The target is phospholipid-metabolizing enzyme A-C1 from Pectinidae.

Target sequence: MKGFFRKIKGSLECFSASSTDLSKSLSCVESIRSQRARIERSLRKRKRGDMIKMIRKGFLHYAIYIGRDKIVDLVADNGGEVSSRNLYETVGDSECAIDNYLDEQRSPYSKRRVVQRALLSIADQHIYSLGTYNCEHFATWCRYGYKCCHQPCEVAAMFGAISESSLSSS

Starting nanobody, numbered sequentially along its chain: DVQLQESGGGLVQAGGSLRLSCAASGSISSFLAVGWWRQAPGKEREFVARIYKSGNIKLADSVKGRFTISIDSAENTLALQMNRLKPEDTAVYYCFAISNYLYWGQGTQVTVSS

The predicted pose of the binder on its target:
Amino acid sequence: MKGFFRKIKGSLECFSASSTDLSKSLSCVESIRSQRARIERSLRKRKRGDMIKMIRKGFLHYAIYIGRDKIVDLVADNGGEVSSRNLYETVGDSECAIDNYLDEQRSPYSKRRVVQRALLSIADQHIYSLGTYNCEHFATWCRYGYKCCHQPCEVAAMFGAISESSLSSS
Amino acid sequence: DVQLQESGGGLVQAGGSLRLSCAASGSISSFLAVGWWRQAPGKEREFVARIYKSGNIKLADSVKGRFTISIDSAENTLALQMNRLKPEDTAVYYCFAISNYLYWGQGTQVTVSS
């Protein structure tokens, strides 16, 4: 099944039917290709089960890479939801890196188990407490079985629904 | 790669029943999880039900008591029995399966008329 169950609007700025809009669409396609090349350079060594860090405005977003240019992450939408998304669309314009920052302190699960923990979280509709459980907690739980967040949890968990004032305490 | 095919969708009056089936190209009982999501026009997708390989079942609160999920090992199918259907159950229903990847079916339309 192509297309996921939600409308994907992150790349809509490139779609048009007019000749003027076609020229903009071609420019957008070249910009997207440059963005993908940058992402590939940053994530070239990625493997299934890696934590992918994305530097957003005012917080860090974490996801689990599951292969085939797909990730699984927890987002604040609809009170907290775990879903599988395209890697490049999710990273967008953000700087990104592979960031398995607990590997030296904790033994990660096998690649297979990390990916299965991430994917099985999609199969369950959990009520996530976004005040105490965010995208970084989800990613570290998948990889290590241990929830950790080394950024201000309030910022990461509630960024989509919270004003800029919540970001000032980071 | 896993192929999933839904069947059994259609038009039914409120209060009626439908049974959806999902056939898999491999053994349905071998997946870590199988289940159903749905999406109504203009709405976000919604979890419906899943069954783990262990037999553990979860249903969304909105369908609990009305829907039953099961695996038919003899037919190698996942089923969703939907009873006491309401107009708000109108959606495209998607079968999913989890192993090393997440696989989706093509979807089957369920329309509940008032």

All structures and outcomes here are predicted by a model rather than measured, so real binding may differ.

What happens when the binder receives A33I in CDR1 and Y52F in CDR2? Predicted affinity decreases sharply, and the variant cannot be placed reliably on the target. Ala33 only grazes the target's Leu120 and Ala123, while Tyr52 rests on Leu120 and hydrogen-bonds to Asp124. Isoleucine may crowd the interface, and phenylalanine lacks the bonding hydroxyl, but this round cannot separate the two effects.

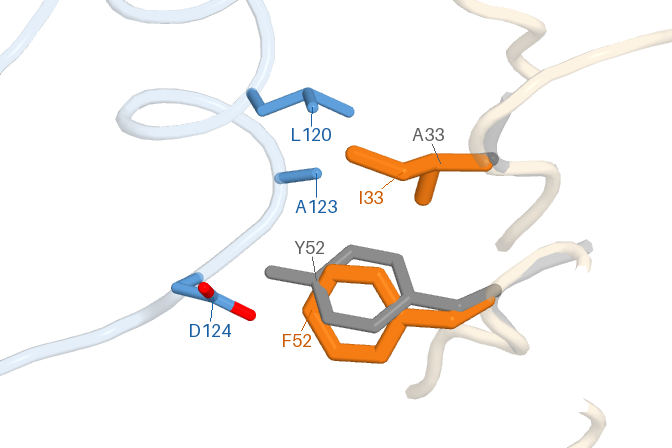
Y52F and A33I laid onto the earlier pose near target Leu120, Ala123 and Asp124, with old side chains gray, new ones orange and target residues blue. Each close-up shows one of several predicted models, with close polar atoms joined by dashes; only those that persist from model to model count as bonds in the text.

How does the starting design respond to Y101G in CDR3? It ranks lower. Tyr101 lies against the target's Arg48 and Arg68, and with glycine there is no dependable model of the complex. Aromatic rings pair well with the flat ends of arginines, so losing this one, perhaps along with some loop rigidity, may explain the result.

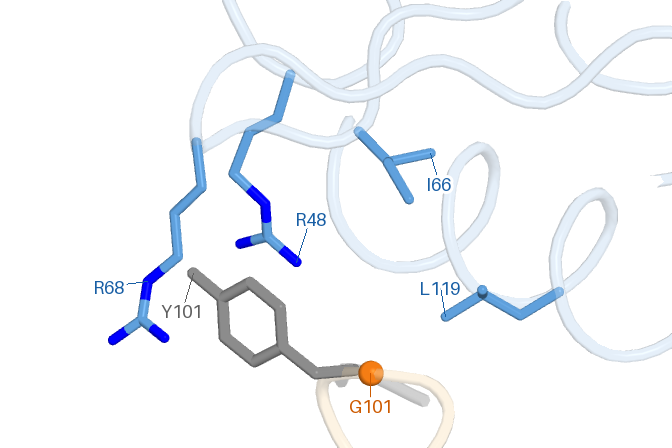
Y101G beside target Arg48, Ile66, Arg68 and Leu119.

What if Y52F is paired with L102D in CDR3? Predicted affinity increases, and this variant becomes the parent sequence, the basis for further replacements. Phe52 gives up the bond to target Asp124 but stays on Leu120. Asp102 keeps leucine's contact with target Ile122, adds Leu119 and hydrogen-bonds to Ser84. Elsewhere, binder Lys58 gains a salt bridge to Asp124, and Tyr101 reaches target Ile66.

The new polar contacts plausibly help, though neither replacement is tested alone. Since Phe52 is tolerated here, A33I looks the likelier problem in the first round.

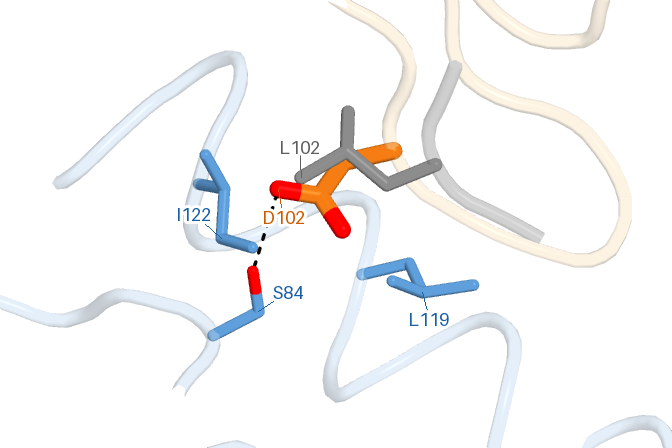
L102D with target Ser84, Leu119 and Ile122.

Where do the neighboring CDR3 replacements Y101W and D102T lead? They are strongly disfavored by the calculation, which finds no convincing binding arrangement. In the parent sequence, Tyr101 fits against target Ile66, Gly67, Arg68 and Lys70, with a hydrogen bond to Arg68. Tryptophan may be too large for that space, while uncharged threonine may fail to reproduce aspartate's bond to target Ser84.

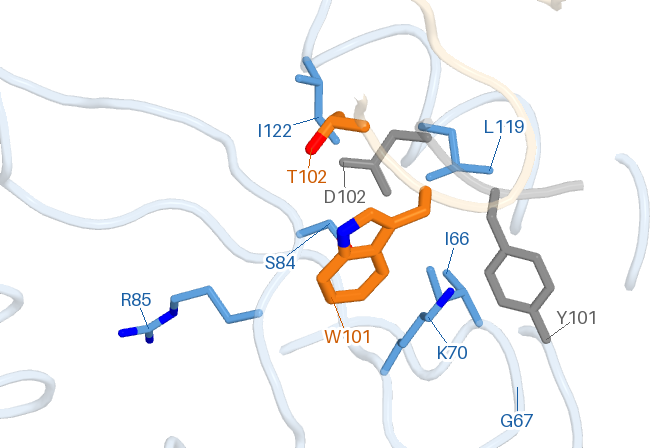
Y101W and D102T among target Ile66, Gly67, Lys70, Ser84, Leu119 and Ile122.

How does L32Y in CDR1 fare together with D102Q? The variant is expected to be a much weaker binder, and its position is uncertain. Leu32 ordinarily touches target Gln116, where a tyrosine ring would need more room. Glutamine at 102 can still form hydrogen bonds, but it is neutral and possibly too long to meet target Ser84 well. Either change could be responsible.

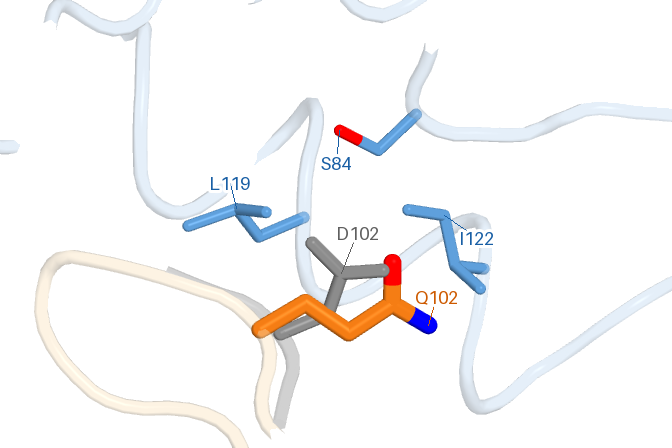
D102Q near target Ser84, Leu119 and Ile122.

What comes of combining L32D with K58R in CDR2? The design ranks far lower, with no trustworthy complex to inspect. Aspartate puts a charge where nonpolar leucine meets target Gln116. Arginine preserves the charge that Lys58 offers target Asp124, but changes its reach and shape. L32D is chemically the more drastic replacement, though that does not establish it as the cause.

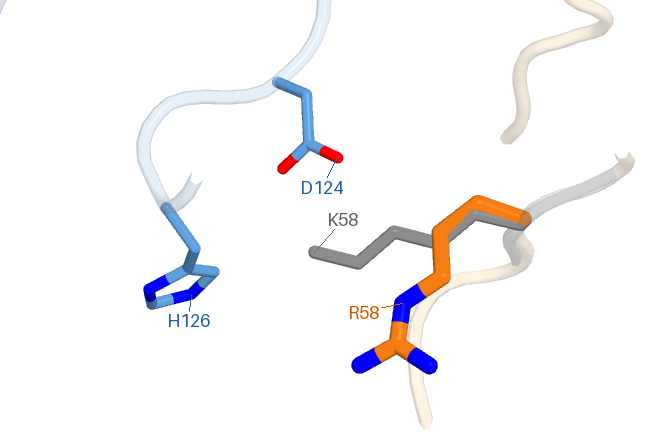
K58R laid onto the earlier pose beside target Asp124 and His126.

What does Y103N in CDR3 do? It is favored by the calculation and joins the parent sequence. Neither tyrosine nor asparagine makes a lasting target contact here, but the adjacent Asp102 gains a salt bridge to target Lys70. The benefit may therefore be indirect, with a smaller neighbor letting the loop present its aspartate better.

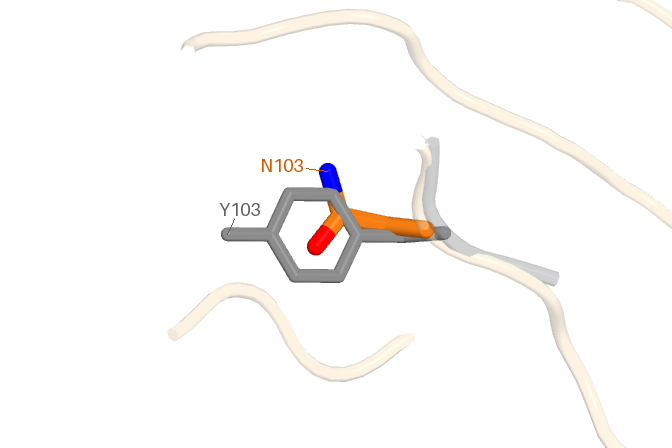
Y103N, with no target residue close enough to draw.

What is the effect of F52A in CDR2? Predicted affinity decreases, so phenylalanine stays. Its ring leans on the target's Leu120 and Asp124, whereas alanine maintains contact with neither. This single replacement suggests that position 52 needs a side chain long enough to reach the target helix.

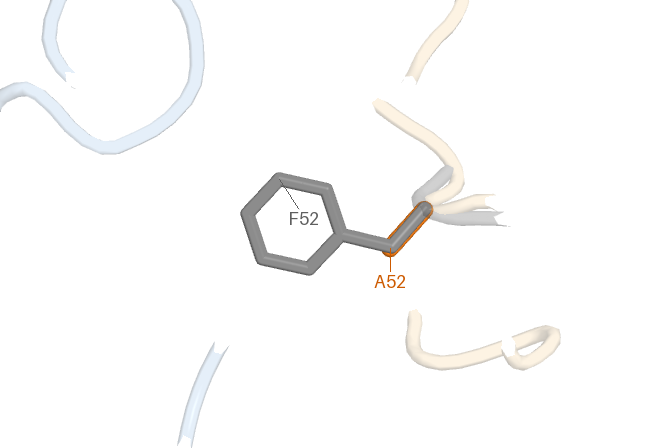
F52A, with the old binder laid onto the new pose and no target residue near enough to show.

How do Y101S and D102G affect the design? It ranks much lower and can no longer be docked with confidence. In the parent sequence, Tyr101 hydrogen-bonds to target Arg48 and covers Ile66, Gly67 and Arg68, while Asp102 engages target Lys70, Ser84, Leu119 and Ile122. Shrinking both side chains probably removes much of CDR3's grip.

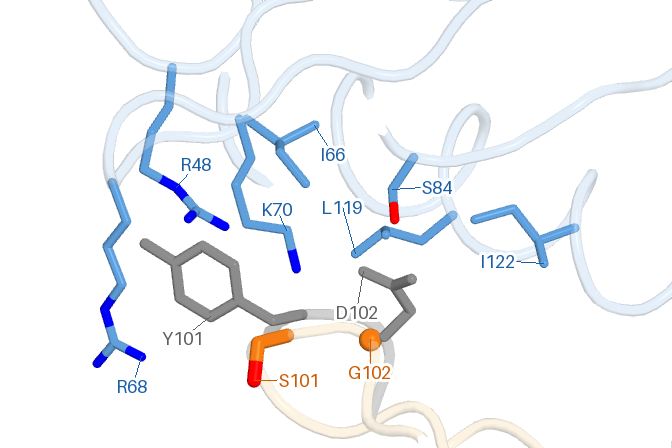
Y101S and D102G laid onto the earlier pose near target Arg48, Ile66, Arg68, Lys70 and Ser84.

What if R50S in CDR2 accompanies Y101R? A far weaker binder is expected, and no reliable pose emerges. Serine cannot replace Arg50's salt bridge to target Asp124. Meanwhile, arginine at 101 would bring positive charge toward the target's Arg48 and Arg68, so lost attraction and new repulsion may both contribute.

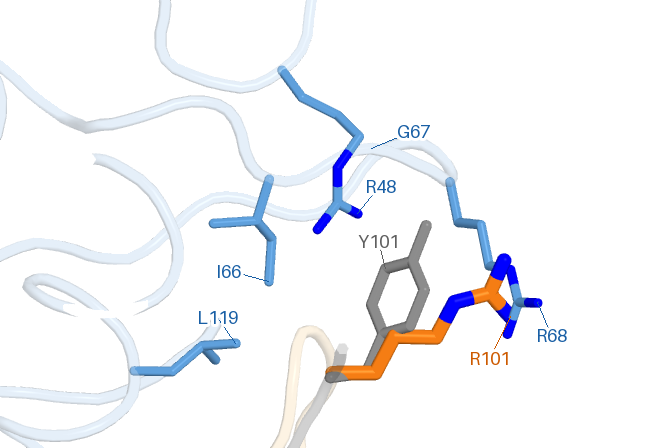
Y101R laid onto the earlier pose among target Arg48, Ile66, Gly67, Arg68 and Leu119.

How does CDR3 take to I98L and D102L? The calculation heavily disfavors the pair and leaves the binding geometry unresolved. Ile98 sits against target Leu119, and leucine's different branching could disturb that fit. Restoring leucine at 102 removes the group that bonds to target Lys70 and Ser84. The starting design does dock with Leu102, however, so that loss may not be the whole explanation.

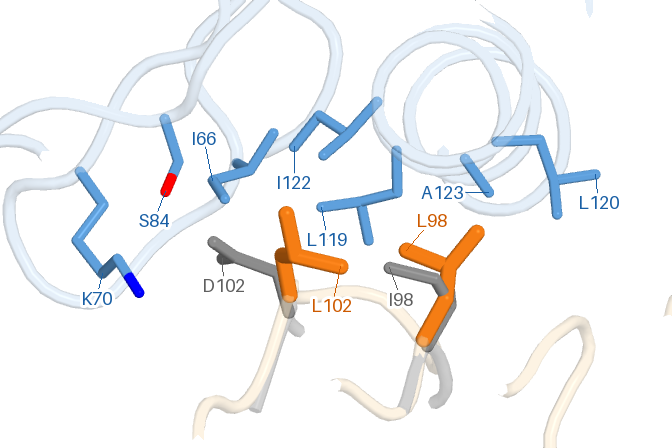
D102L and I98L laid onto the earlier pose near target Lys70, Ser84, Leu119, Leu120 and Ile122.

What follows from F52R in CDR2 with N100D in CDR3? The variant is expected to be a stronger binder, and both replacements enter the parent sequence. Arg52 retains the contact with target Leu120 and adds a salt bridge to Asp124. Asp100 keeps asparagine's backbone hydrogen bond to target Arg48 and adds a salt bridge to Arg112. Each supplies a complementary charge while preserving an old contact, though their shares of the gain are unknown.

The binder also shifts. Its framework residues Trp37 and Phe47 gain contacts with target Ile122 and Gln125, respectively. Lys58 trades its salt bridge with target Asp124 for a bond to that residue's backbone, and Tyr101 loses its bond to Arg48 and its contact with Ile66.

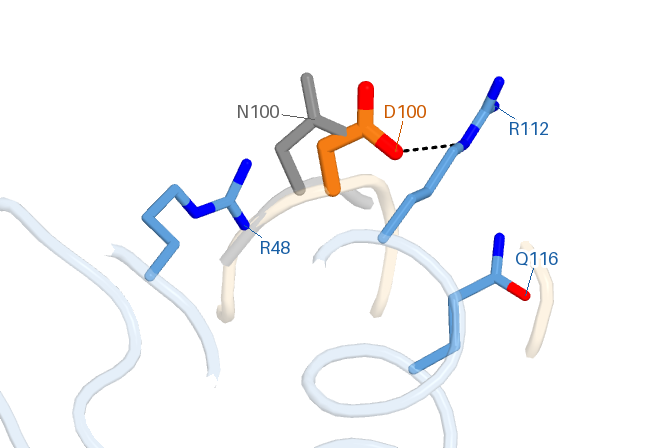
N100D with target Arg48, Arg112 and Gln116.

Where does the design stand after R50N and D100Y? Its predicted affinity decreases greatly. Asn50 still bonds to the backbone of target Ala123, but offers Asp124 a hydrogen bond in place of a salt bridge. Tyr100 keeps the backbone bond to target Arg48 and loses the charge pairing with Arg112. Binder Arg45 gains a salt bridge to target Glu81, although binder Glu44 brings a like charge close to it. Together, these changes suggest that neutral contacts substitute poorly for the two original salt bridges.

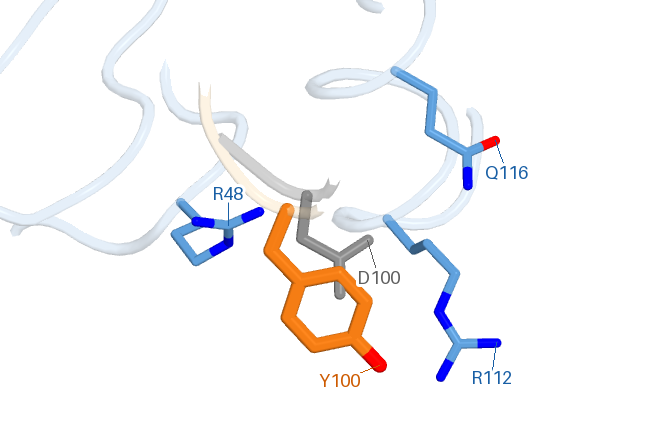
D100Y beside target Arg48, Arg112 and Gln116.

What about N56D in CDR2? It ranks about the same, and the parent sequence is kept. Neither side chain holds a steady contact with the target, so the added charge probably has no partner to act on.

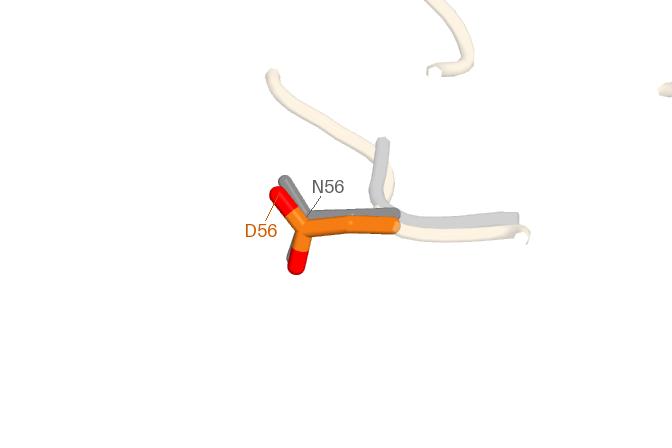
N56D, with no target residue within drawing range.

How does K58Q compare with the parent sequence? It is disfavored by the calculation. Lys58 touches target Asp124 and hydrogen-bonds to the backbones of both Asp124 and Gln125, while glutamine keeps only the bond to Gln125. Binder Arg52 also loses contact with target Leu120. Lysine's reach and charged tip appear well suited to the backbone oxygens at the end of this helix.

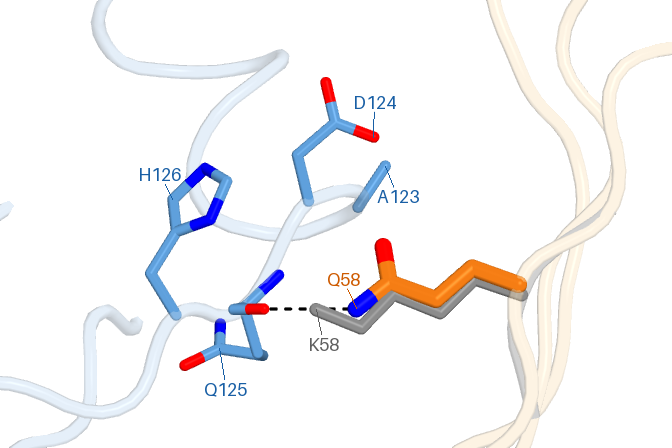
K58Q near target Ala123, Asp124, Gln125 and His126.

What results from R50M together with D102Q? Predicted affinity decreases steeply. Met50 merely brushes target Leu120, giving up arginine's bonds to Ala123 and Asp124. Gln102 remains against target Leu119 but loses Lys70 and Ser84. The binder moves and its Lys58 regains a salt bridge to Asp124, which seems too little to offset neutralizing both positions.

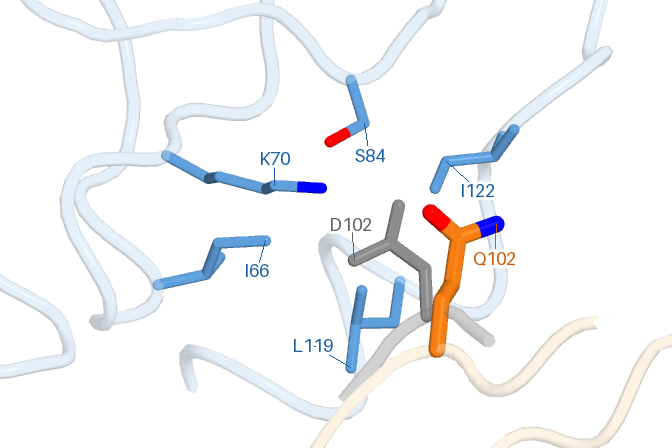
D102Q among target Ile66, Lys70, Ser84, Leu119 and Ile122.

What happens when N56D is combined with F96L in CDR3? Predicted affinity is essentially unchanged, and neither replacement is carried forward. Phe96 rests on target Ala123, whereas leucine only skims Ile122. As the pose adjusts, binder Trp37 picks up Ala123 and leaves Gln125, and Arg52 leaves Leu120. The tryptophan may be compensating for the missing ring.

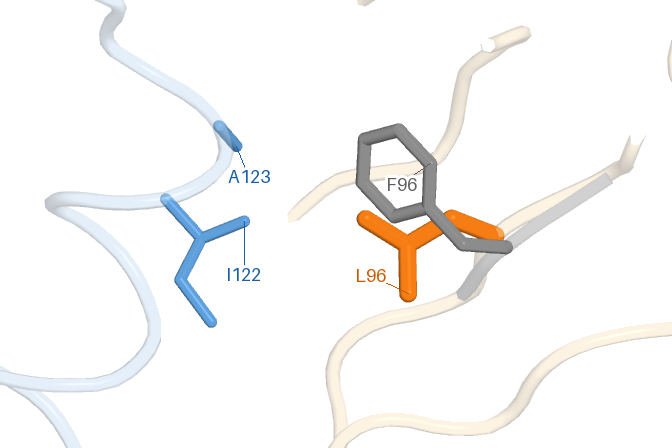
F96L beside target Ile122 and Ala123.

The best design overall carries Y52R, N100D, L102D and Y103N. It ranks far higher than the start, and its interface is predicted with confidence.

Final sequence: DVQLQESGGGLVQAGGSLRLSCAASGSISSFLAVGWWRQAPGKEREFVARIRKSGNIKLADSVKGRFTISIDSAENTLALQMNRLKPEDTAVYYCFAISDYDNWGQGTQVTVSS

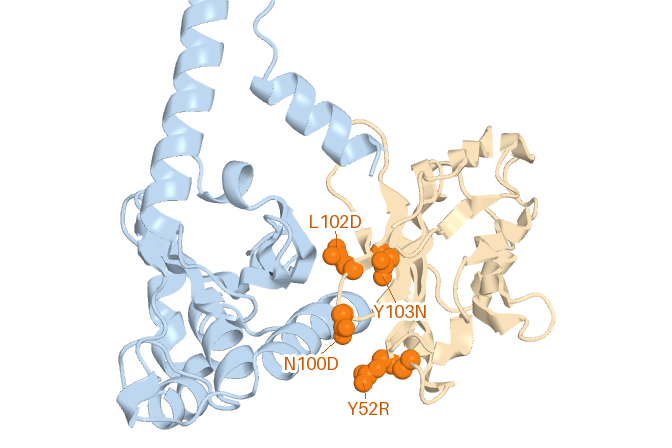
The whole final complex, with the target pale blue, the binder pale orange and side chains that differ from the start as orange spheres.

Against this target, the predictions favor a binder that covers the helix bearing Leu119, Leu120, Ile122 and Ala123 while matching the charges around it. In CDR2, that means long, positive side chains: Arg50 and Arg52 for target Asp124, and Lys58 for the nearby backbone. In CDR3, it means Asp100 facing target Arg112, Asp102 facing Lys70 and Ser84, and Tyr101 between them against target Arg48 and Arg68. Asparagine is preferred to tyrosine at 103, apparently indirectly. The binder's Leu32, Trp37, Phe47, Phe96, Ile98 and Trp104 supply nonpolar packing, with leucine tolerated at 96.

The predictions argue against cutting back the side chain at 52 or 101, or putting glutamine at 58. Neutralizing 50, 100 or 102, placing tryptophan or arginine at 101, and altering 32, 33 or 98 also look best avoided, although that evidence comes from paired replacements.